# A minibinder at the surface of a carbon-nitrogen hydrolase

The starting design was a 65-residue minibinder with an N-terminal loop and two helices, lying against a carbon-nitrogen hydrolase from Actinomycetes. Every structure here was computed, as was every verdict on whether a change strengthened, weakened or maintained binding; nothing was measured.

Target, possibly a single domain of the protein: MTTRVACCQIPLHIGDTTGNLTTATTAIEEAARDGAQIVVLPELASSGYVFADRAELESLAETRDGPAITAWANLAEAFDLTIVAGFPEAAGDKVYNSAAVVDPSGLRGVYRKAHLWDTENRVFDRADDLPLLLDTDHGRLGVMVCYDVEFPEWVRAVALQGADLLCAPVNWPLLPRPVGERPTELVRALAGAGMNRMATAVCDRAGTERGQDWIGGSVIVDADGYPMAIADFGTPGLITADVDLAESRIKQFNDNNDVHGDRRTDLYRRVGLLE

Starting design: MRGISGRKLTKEEKKERRKEFIQETADLIEDILKNSDPNDPEAQALIKQYASSIEIAAEIQAKQE

A model of the two together, with the target as the first chain:
Amino acid sequence: MTTRVACCQIPLHIGDTTGNLTTATTAIEEAARDGAQIVVLPELASSGYVFADRAELESLAETRDGPAITAWANLAEAFDLTIVAGFPEAAGDKVYNSAAVVDPSGLRGVYRKAHLWDTENRVFDRADDLPLLLDTDHGRLGVMVCYDVEFPEWVRAVALQGADLLCAPVNWPLLPRPVGERPTELVRALAGAGMNRMATAVCDRAGTERGQDWIGGSVIVDADGYPMAIADFGTPGLITADVDLAESRIKQFNDNNDVHGDRRTDLYRRVGLLE
Amino acid sequence: MRGISGRKLTKEEKKERRKEFIQETADLIEDILKNSDPNDPEAQALIKQYASSIEIAAEIQAKQE
Repeated sequence: MTTRVACCQIPLHIGDTTGNLTTATTAIEEAARDGAQIVVLPELASSGYVFADRAELESLAETRDGPAITAWANLAEAFDLTIVAGFPEAAGDKVYNSAAVVDPSGLRGVYRKAHLWDTENRVFDRADDLPLLLDTDHGRLGVMVCYDVEFPEWVRAVALQGADLLCAPVNWPLLPRPVGERPTELVRALAGAGMNRMATAVCDRAGTERGQDWIGGSVIVDADGYPMAIADFGTPGLITADVDLAESRIKQFNDNNDVHGDRRTDLYRRVGLLE
Repeated sequence: MRGISGRKLTKEEKKERRKEFIQETADLIEDILKNSDPNDPEAQALIKQYASSIEIAAEIQAKQE
């Protein structure tokens, strides 16, 4: 039995919250018409990413009952979807780089990015929360944001807690790379899925924002680490795949090896990787 | 787990909420038609988007009936 997973690789425009939500709604409708059941949107999908300063971020941040989550929850209810989407979260005097999960029951949870990237350290507050795990009709979802995925121990923690699908909203900056090479961000997403036997959906964005170009490398990866769908780099569009999420529950590589059971935490502690 | 709100809905509860969504969205279209210039491009875009949302929701409702 498969689950249809979609990533909406949409263009975003800093500060144009109304336009960004309209763009997201159109993409979610396209995914729903295609029969998607789980939809992932980019990191900071309501606001854009390249903030001038903390004051601009604060002016665009929303509480958990704000317009962005309300709009996405309404669509999830109308189309029987689970939606994972990034937004700047206002929480008292703090602002977090967050991802919300909504379904027909409303808001299911919010994950706050644990590992801030570059200039995010100057404008966002760093979260101390553990990874978000949510049980759904389709299986258990884990949620991370962008740079979080670059930490094998964080990805492993989500896999050890039984995630069937890792959903990761991202904004992957376009940087020079050798001719013929895939973006290292994409390579790490494939490796994280395969090393943990955990299906993974990463949703990147498109467009140029205040001079920053984006990879646009959204990908849906099976539990073996093979891409089932990859976006056309830099191009707005929808990618979908029919994923057998039950395969993520099989942690054996073969009859003699189990990627969870074979861990040598005794040795990891001796080298200082664990306490 | 952090941030979980609302209880899991039954299939019948999902169907009822979707019927409510369809009716509420149809009411929004009617309100725009009563209160907006028919040539206003923003009003036209909203109506088109709401109509698309209703169509999709109705298709899902029919499949789950």

In the binder's loop, S5 hydrogen-bonded to the backbone of the target's L107, K8 formed a salt bridge with the target's D137, and L9 rested against the target's P104 and S105. Helix 1 presented K14 to the target's acidic D80 and D137, while R17, R18 and F21 lay along the target's E77 and A78.

Helix 2 covered a neighboring helical surface. Its S52, S53 and E55 made polar contacts around the target's E29 and R33, and its I56 and I60 sat against the target's F79. On either side, the binder's Q49 met the target's T25 and its Q64 hydrogen-bonded to the target's D80.

Each round made one or more replacements in the best design so far.

## The N-terminal loop

Round 1 tried R7->D, which was predicted to be harmless. The arginine had only grazed the target's S105, and the aspartate did the same, so the charge reversal probably fell where the target had little use for either side chain. The hydrogen bond from the binder's S5 to the target's L107 disappeared at no evident cost. With nothing gained, the starting design stayed.

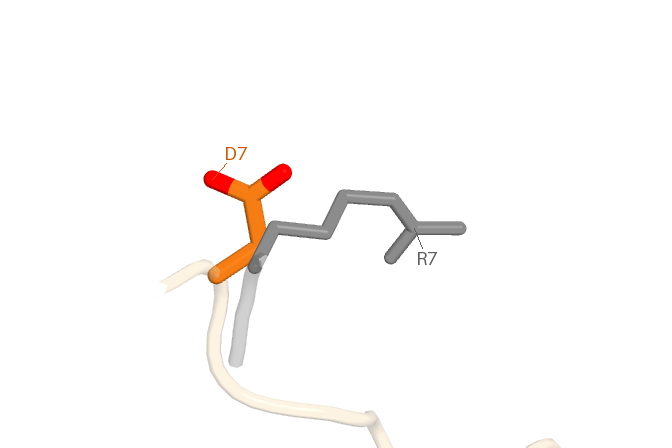
R7->D, with the old side chain in gray and the new one in orange; target residues, blue in the close-ups, are too distant to appear here. These views use one predicted model apiece and draw its polar contacts as dashes; some don't hold up in repeat predictions, and the text doesn't count them.

In round 2, I4->V left the modelled interaction about as strong as before. The isoleucine had no consistent partner, and the smaller valine only brushed the target's R108 and L134. The binder's S5 again lost its hydrogen bond, a further sign that this bond contributed little. The replacement was not kept.

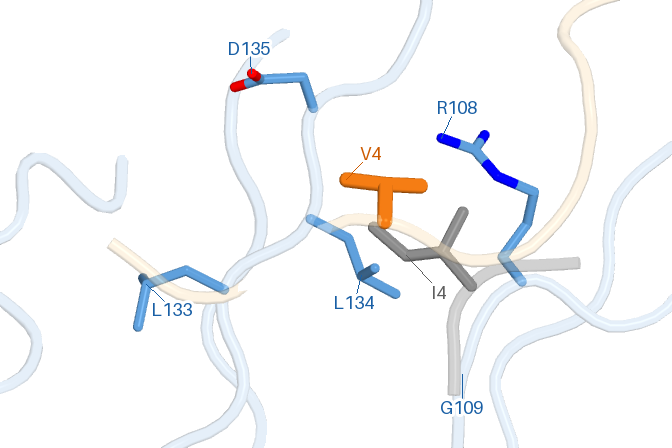
I4->V beside the target's R108, L133, L134 and D135.

Round 3 combined S5->E and R7->L in the loop with E59->R in helix 2, and the modelled interface deteriorated sharply. Where serine had bonded to the target's L107 backbone, glutamate placed a negative charge near the target's D135. Binder positions 7 and 59 remained at the fringes of the target's S105 and R33, respectively, and the backbone of the binder's L9 gained a hydrogen bond to that same S105.

Repulsion between the acidic side chains is a plausible cause, although none of the replacements was tested alone. All three were dropped.

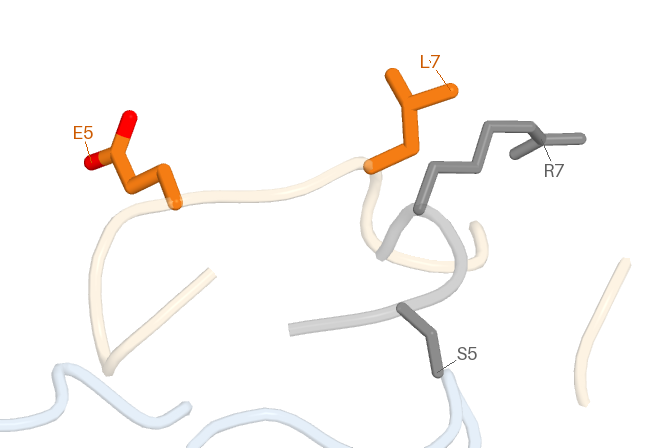
S5->E and R7->L, with the old binder laid onto the new pose and no target residue near enough to draw.

## Polar contacts along the helices

Round 4 brought K14->R in helix 1 together with S52->T and S53->N in helix 2, a set that was expected to hurt. Arginine preserved the lysine's salt bridges to the target's D80 and D137 and its contact with the target's P104. On helix 2, however, threonine gave up the hydrogen bonds to the target's E29 and R33, and asparagine exchanged a hydrogen bond to E29 for contact with the target's F79. The binder's L9 also left the target's P104 while gaining a backbone hydrogen bond to the adjacent S105.

Leaving the target's E29 without either serine partner may have been the cost, since a carboxylate at an interface needs donors to replace the water it loses. The starting design remained the best so far.

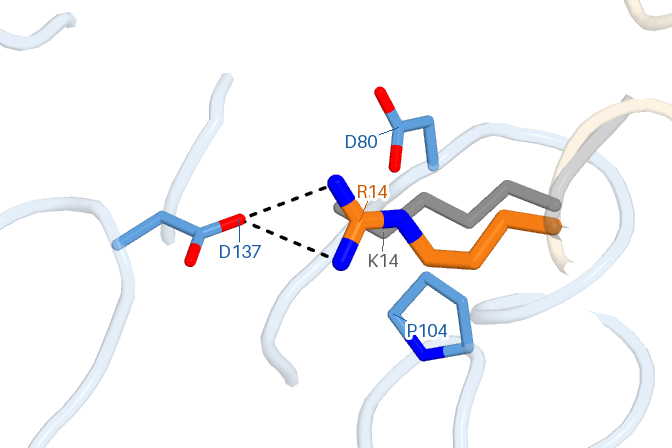
K14->R among the target's D80, P104 and D137.

Round 5 made a single replacement in helix 1, R18->I, and it was predicted to destabilize the complex severely. Arginine had lain against the target's A78 and hydrogen-bonded to its backbone. The variant could not be placed reliably on the target, so there were no new contacts to interpret. Backbone carbonyls near the end of a helix often have room for a donor, and the short, branched isoleucine side chain cannot supply one, which may explain the result. R18 was retained.

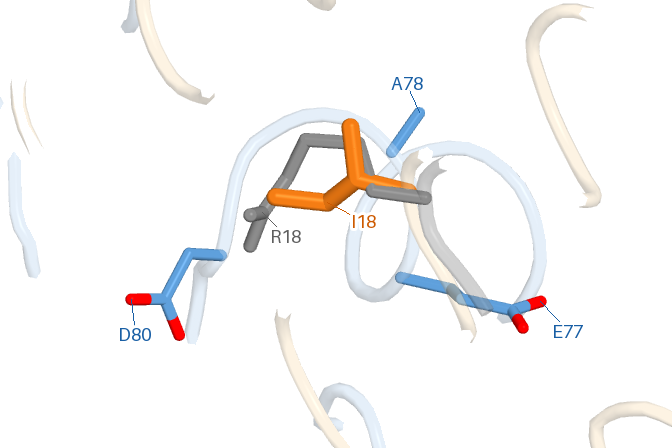
R18->I near the target's E77, A78 and D80.

With G6->S in the loop and E55->G in helix 2, round 6 made the modelled interaction weaker. The new serine only skimmed the target's S105, as glycine had, and also came near the target's R108. Removing the glutamate erased a salt bridge with the target's R33, and the binder's S5 lost its hydrogen bond too. Because glycine also tends to loosen helices, E55->G is the likelier cause, though the pair was not separated. Neither was kept.

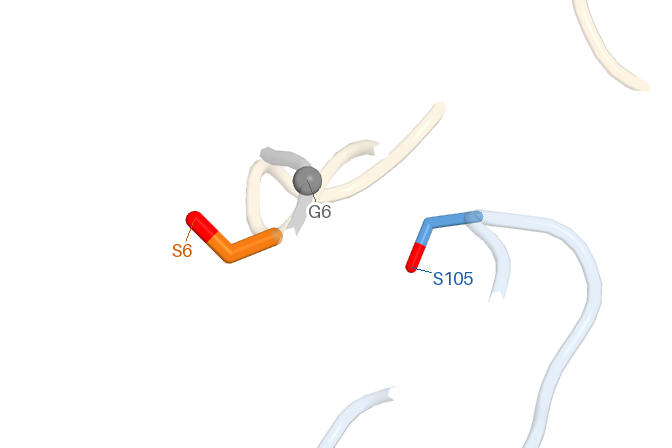
G6->S next to the target's S105.

Round 7 joined R2->K and I4->V in the loop to S53->N in helix 2, and the combination was predicted to be very harmful. Neither loop residue had held a regular contact, whereas S53 had hydrogen-bonded to the target's E29. No trustworthy binding arrangement emerged for the variant, so contacts cannot explain the drop. I4->V had been harmless alone and S53->N had now appeared in two unfavorable sets, which casts suspicion on asparagine without clearing R2->K. The set was discarded.

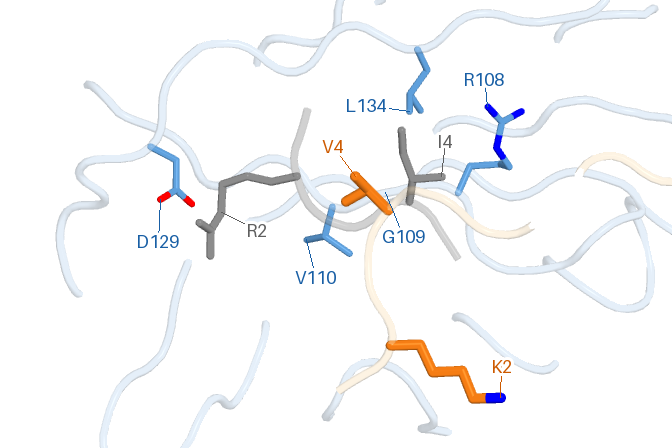
R2->K and I4->V, with the variant laid onto the earlier design's pose, near the target's R108, V110, D129 and L134.

## The surface around the target's A78 and F79

Round 8 tested S53->Q on its own, and the modelled interface improved. Like serine, glutamine hydrogen-bonded to the target's E29, but it also nestled against that residue and the target's F79. Elsewhere, the binder's S5 lost its bond to the target's L107, and its Q49 left the target's T25.

Glutamine is one methylene longer than asparagine, which in round 4 had reached the aromatic ring without keeping the hydrogen bond. That extra length probably let a single side chain do both jobs. This variant became the best design so far.

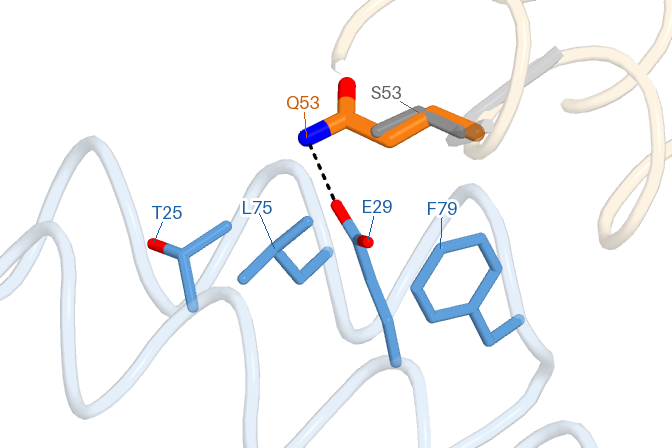
S53->Q with the target's T25, E29, L75 and F79.

In round 9, R18->L was expected to hurt a great deal. Arginine had supplied both packing and a backbone hydrogen bond at the target's A78, and with leucine the binder's placement became uncertain. Leucine suits a helix better than isoleucine does, so poor helix formation is an unlikely explanation for both results. The shared loss was more probably arginine's reach, charge or hydrogen bonding. The arginine stayed.

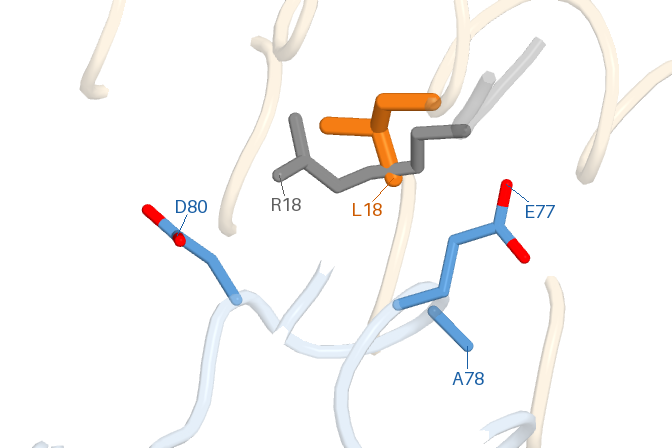
R18->L alongside the target's E77, A78 and D80.

Round 10 introduced R17->K in helix 1 with I56->R and A57->M in helix 2. Together they were predicted to destabilize the complex. The binder adopted a different pose, in which position 17 went from resting against the target's E77 to forming a salt bridge with the target's E29. Position 57, formerly against the target's A78, now met the target's F79.

The binder's I56 had fitted among the target's E29, R33 and F79; arginine instead bonded to the F79 backbone and paired with the target's D80. The new polar contacts may not have repaid the loss of that fit, but with the whole binder repositioned, no single replacement can be blamed. The round 8 design remained in place.

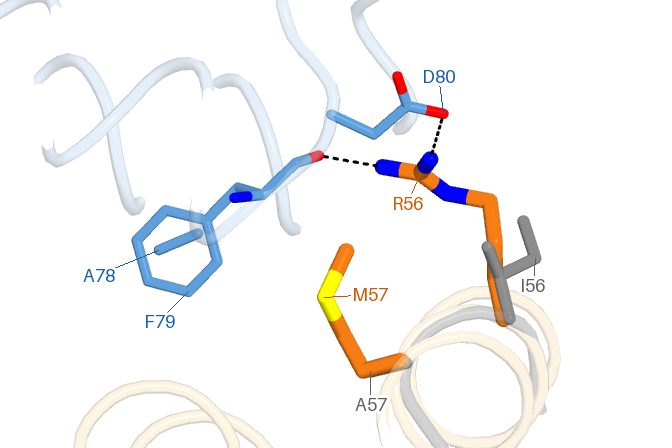
I56->R and A57->M by the target's A78, F79 and D80, with the old binder laid onto the new pose.

## The loop and the edges of the helices

Round 11 shortened two side chains with K8->A and S52->A, and predicted binding was essentially unchanged. The loop lost its salt bridge to the target's D137, and position 52 went from hydrogen bonding with the target's E29 and R33 to glancing contact. Meanwhile, the binder's F21 reached the target's N74 and its Q49 hydrogen-bonded to the target's T26. Either these gains compensated or the lost contacts were worth little, as is common for polar pairs exposed to water. The alanines were not adopted.

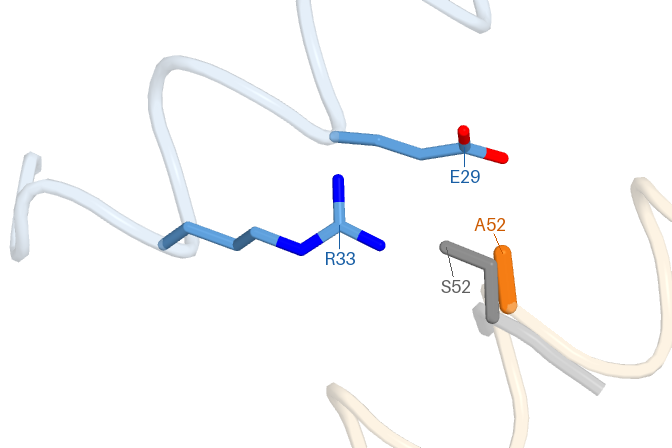
S52->A facing the target's E29 and R33.

Round 12 tried K8->I alone, and it too was predicted to be harmless. Isoleucine traded the salt bridge with the target's D137 for packing against the neighboring T136. The pose shifted, bringing the binder's F21 against the target's N74 and its Q49 against the target's T25, but also putting the binder's E20 near the target's similarly charged E77. Gains and losses may have cancelled, and the best design so far kept its lysine.

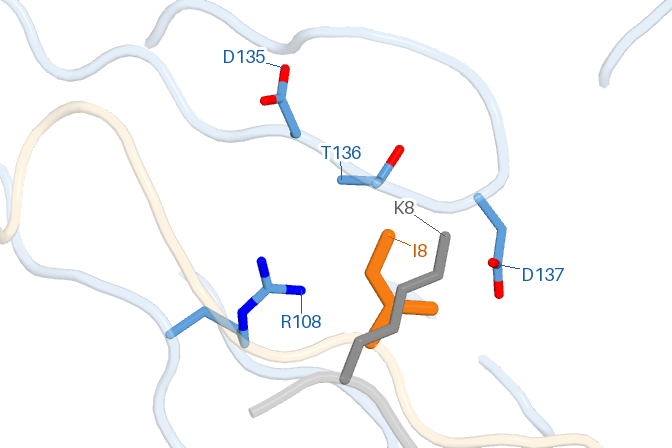
K8->I near the target's R108, D135, T136 and D137.

In round 13, I4->N, S52->T and E65->A made the modelled interaction stronger. The contacts do not show why. Position 4 lost its faint contact with the target's S105 and G106, threonine at 52 gave up serine's hydrogen bonds to the target's E29 and R33, and the C-terminal residue had no lasting contact in either form.

S52->T had also belonged to the unfavorable set in round 4. It may have been easier to accommodate here, with the binder's Q53 available to partner the target's E29. All three replacements passed into the best design so far.

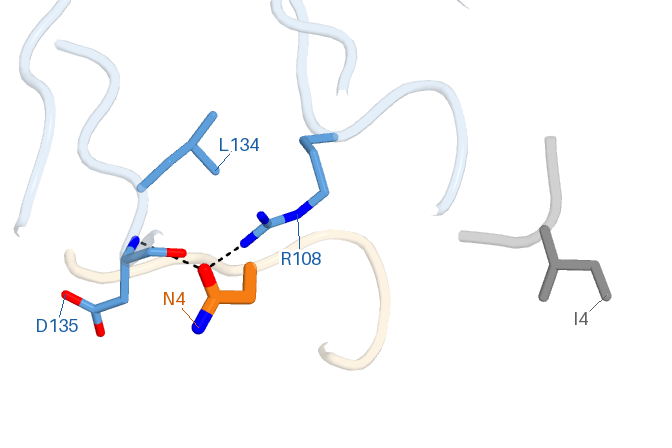
I4->N near the target's R108, L134 and D135, with the old binder laid onto the new pose.

Round 14 paired K8->I with K11->L at the start of helix 1, and the pair was predicted to be helpful. Isoleucine again swapped the salt bridge to the target's D137 for contact with the target's T136, while position 11 engaged the target neither before nor after. Nearby, the backbone of the binder's R7 gained a hydrogen bond to the target's S105, and the binder's K14 settled against the target's D80.

The junction of loop and helix may have seated more closely. Since K8->I alone had been neutral in an earlier background, the gain could reflect K11->L, the changed background or their interplay with the isoleucine. Both replacements were kept.

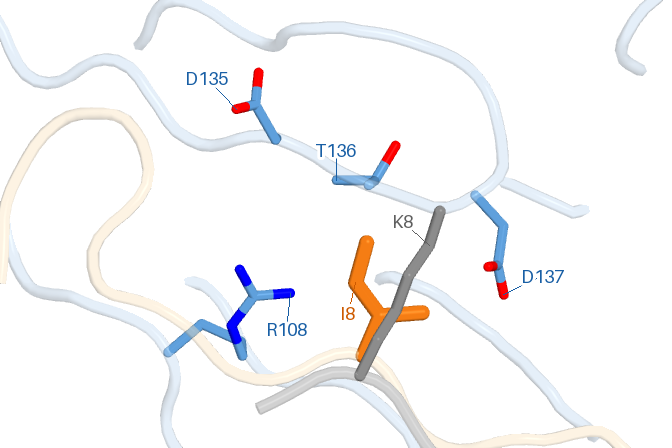
K8->I in round 14, with the target's R108, D135, T136 and D137.

Round 15 tested S5->V, which neither strengthened nor weakened the modelled interaction appreciably. By then serine had no regular partner, and valine formed a hydrogen bond from its backbone to that of the target's S105. Such a bond makes no direct use of the side chain and may simply reflect a rearranged loop. The serine was retained.

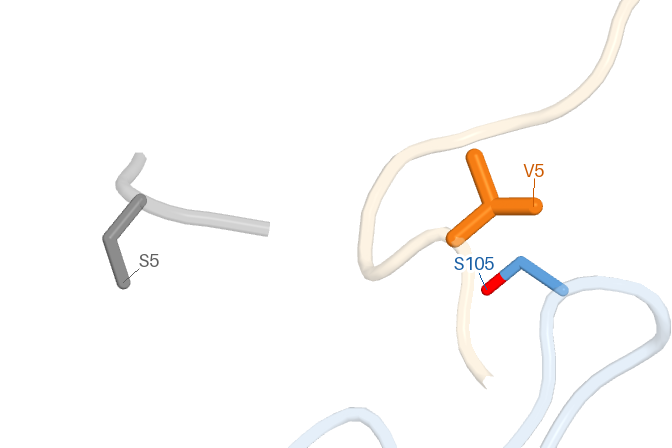
S5->V beside the target's S105, with the old binder laid onto the new pose.

## The interface as a whole

The best design overall came from round 14 and carried I4->N, K8->I, K11->L, S52->T, S53->Q and E65->A. It was predicted to bind far better than the start, and its interface was modelled with confidence.

Final design: MRGNSGRILTLEEKKERRKEFIQETADLIEDILKNSDPNDPEAQALIKQYATQIEIAAEIQAKQA

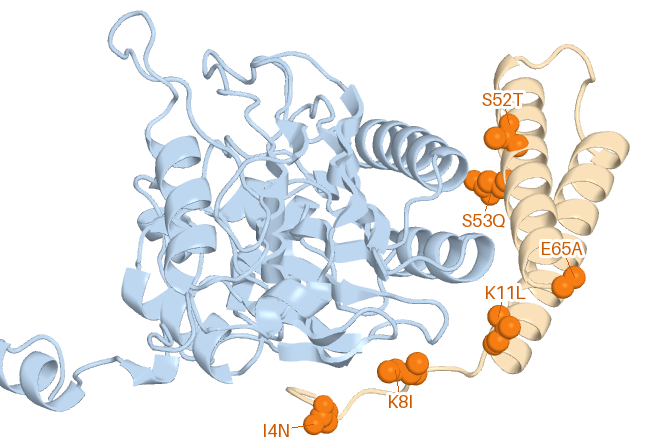
The whole final complex, with the target in pale blue, the binder in pale orange and side chains that differ from the start as orange spheres.

On helix 1, the predictions favored arginine at position 18, long enough to lie against the target's A78 and donate a hydrogen bond to its backbone. Both hydrophobic substitutes were predicted to be very harmful. The best design also kept a positive K14 between the target's D80 and D137, R17 against the target's E77 and P104, and an aromatic F21 over the target's N74 and A78, although none of these was tested alone.

On helix 2, the clearest preference was for glutamine at 53, which hydrogen-bonded to the target's E29 while contacting the target's L75 and F79. The binder's nonpolar I56, A57 and I60 covered the target's A78 and F79, flanked by an acidic E55 for the target's R33 and a polar Q64 for the target's D80. Position 52 could do without its hydrogen bonds once Q53 was present.

The loop was more permissive. Its L9 lay against the target's P104 and S105, its I8 met the target's T136, and its R2 ended up reaching the target's D129 and L132, while positions 4, 5, 7 and 8 each tolerated a single replacement.

Above all, the predictions argued against a hydrophobic replacement for the binder's R18. More tentatively, because the evidence came from combined replacements, they disfavored an acid at binder position 5 near the target's D135, asparagine at 53, glycine at 55, and longer side chains at 56 and 57.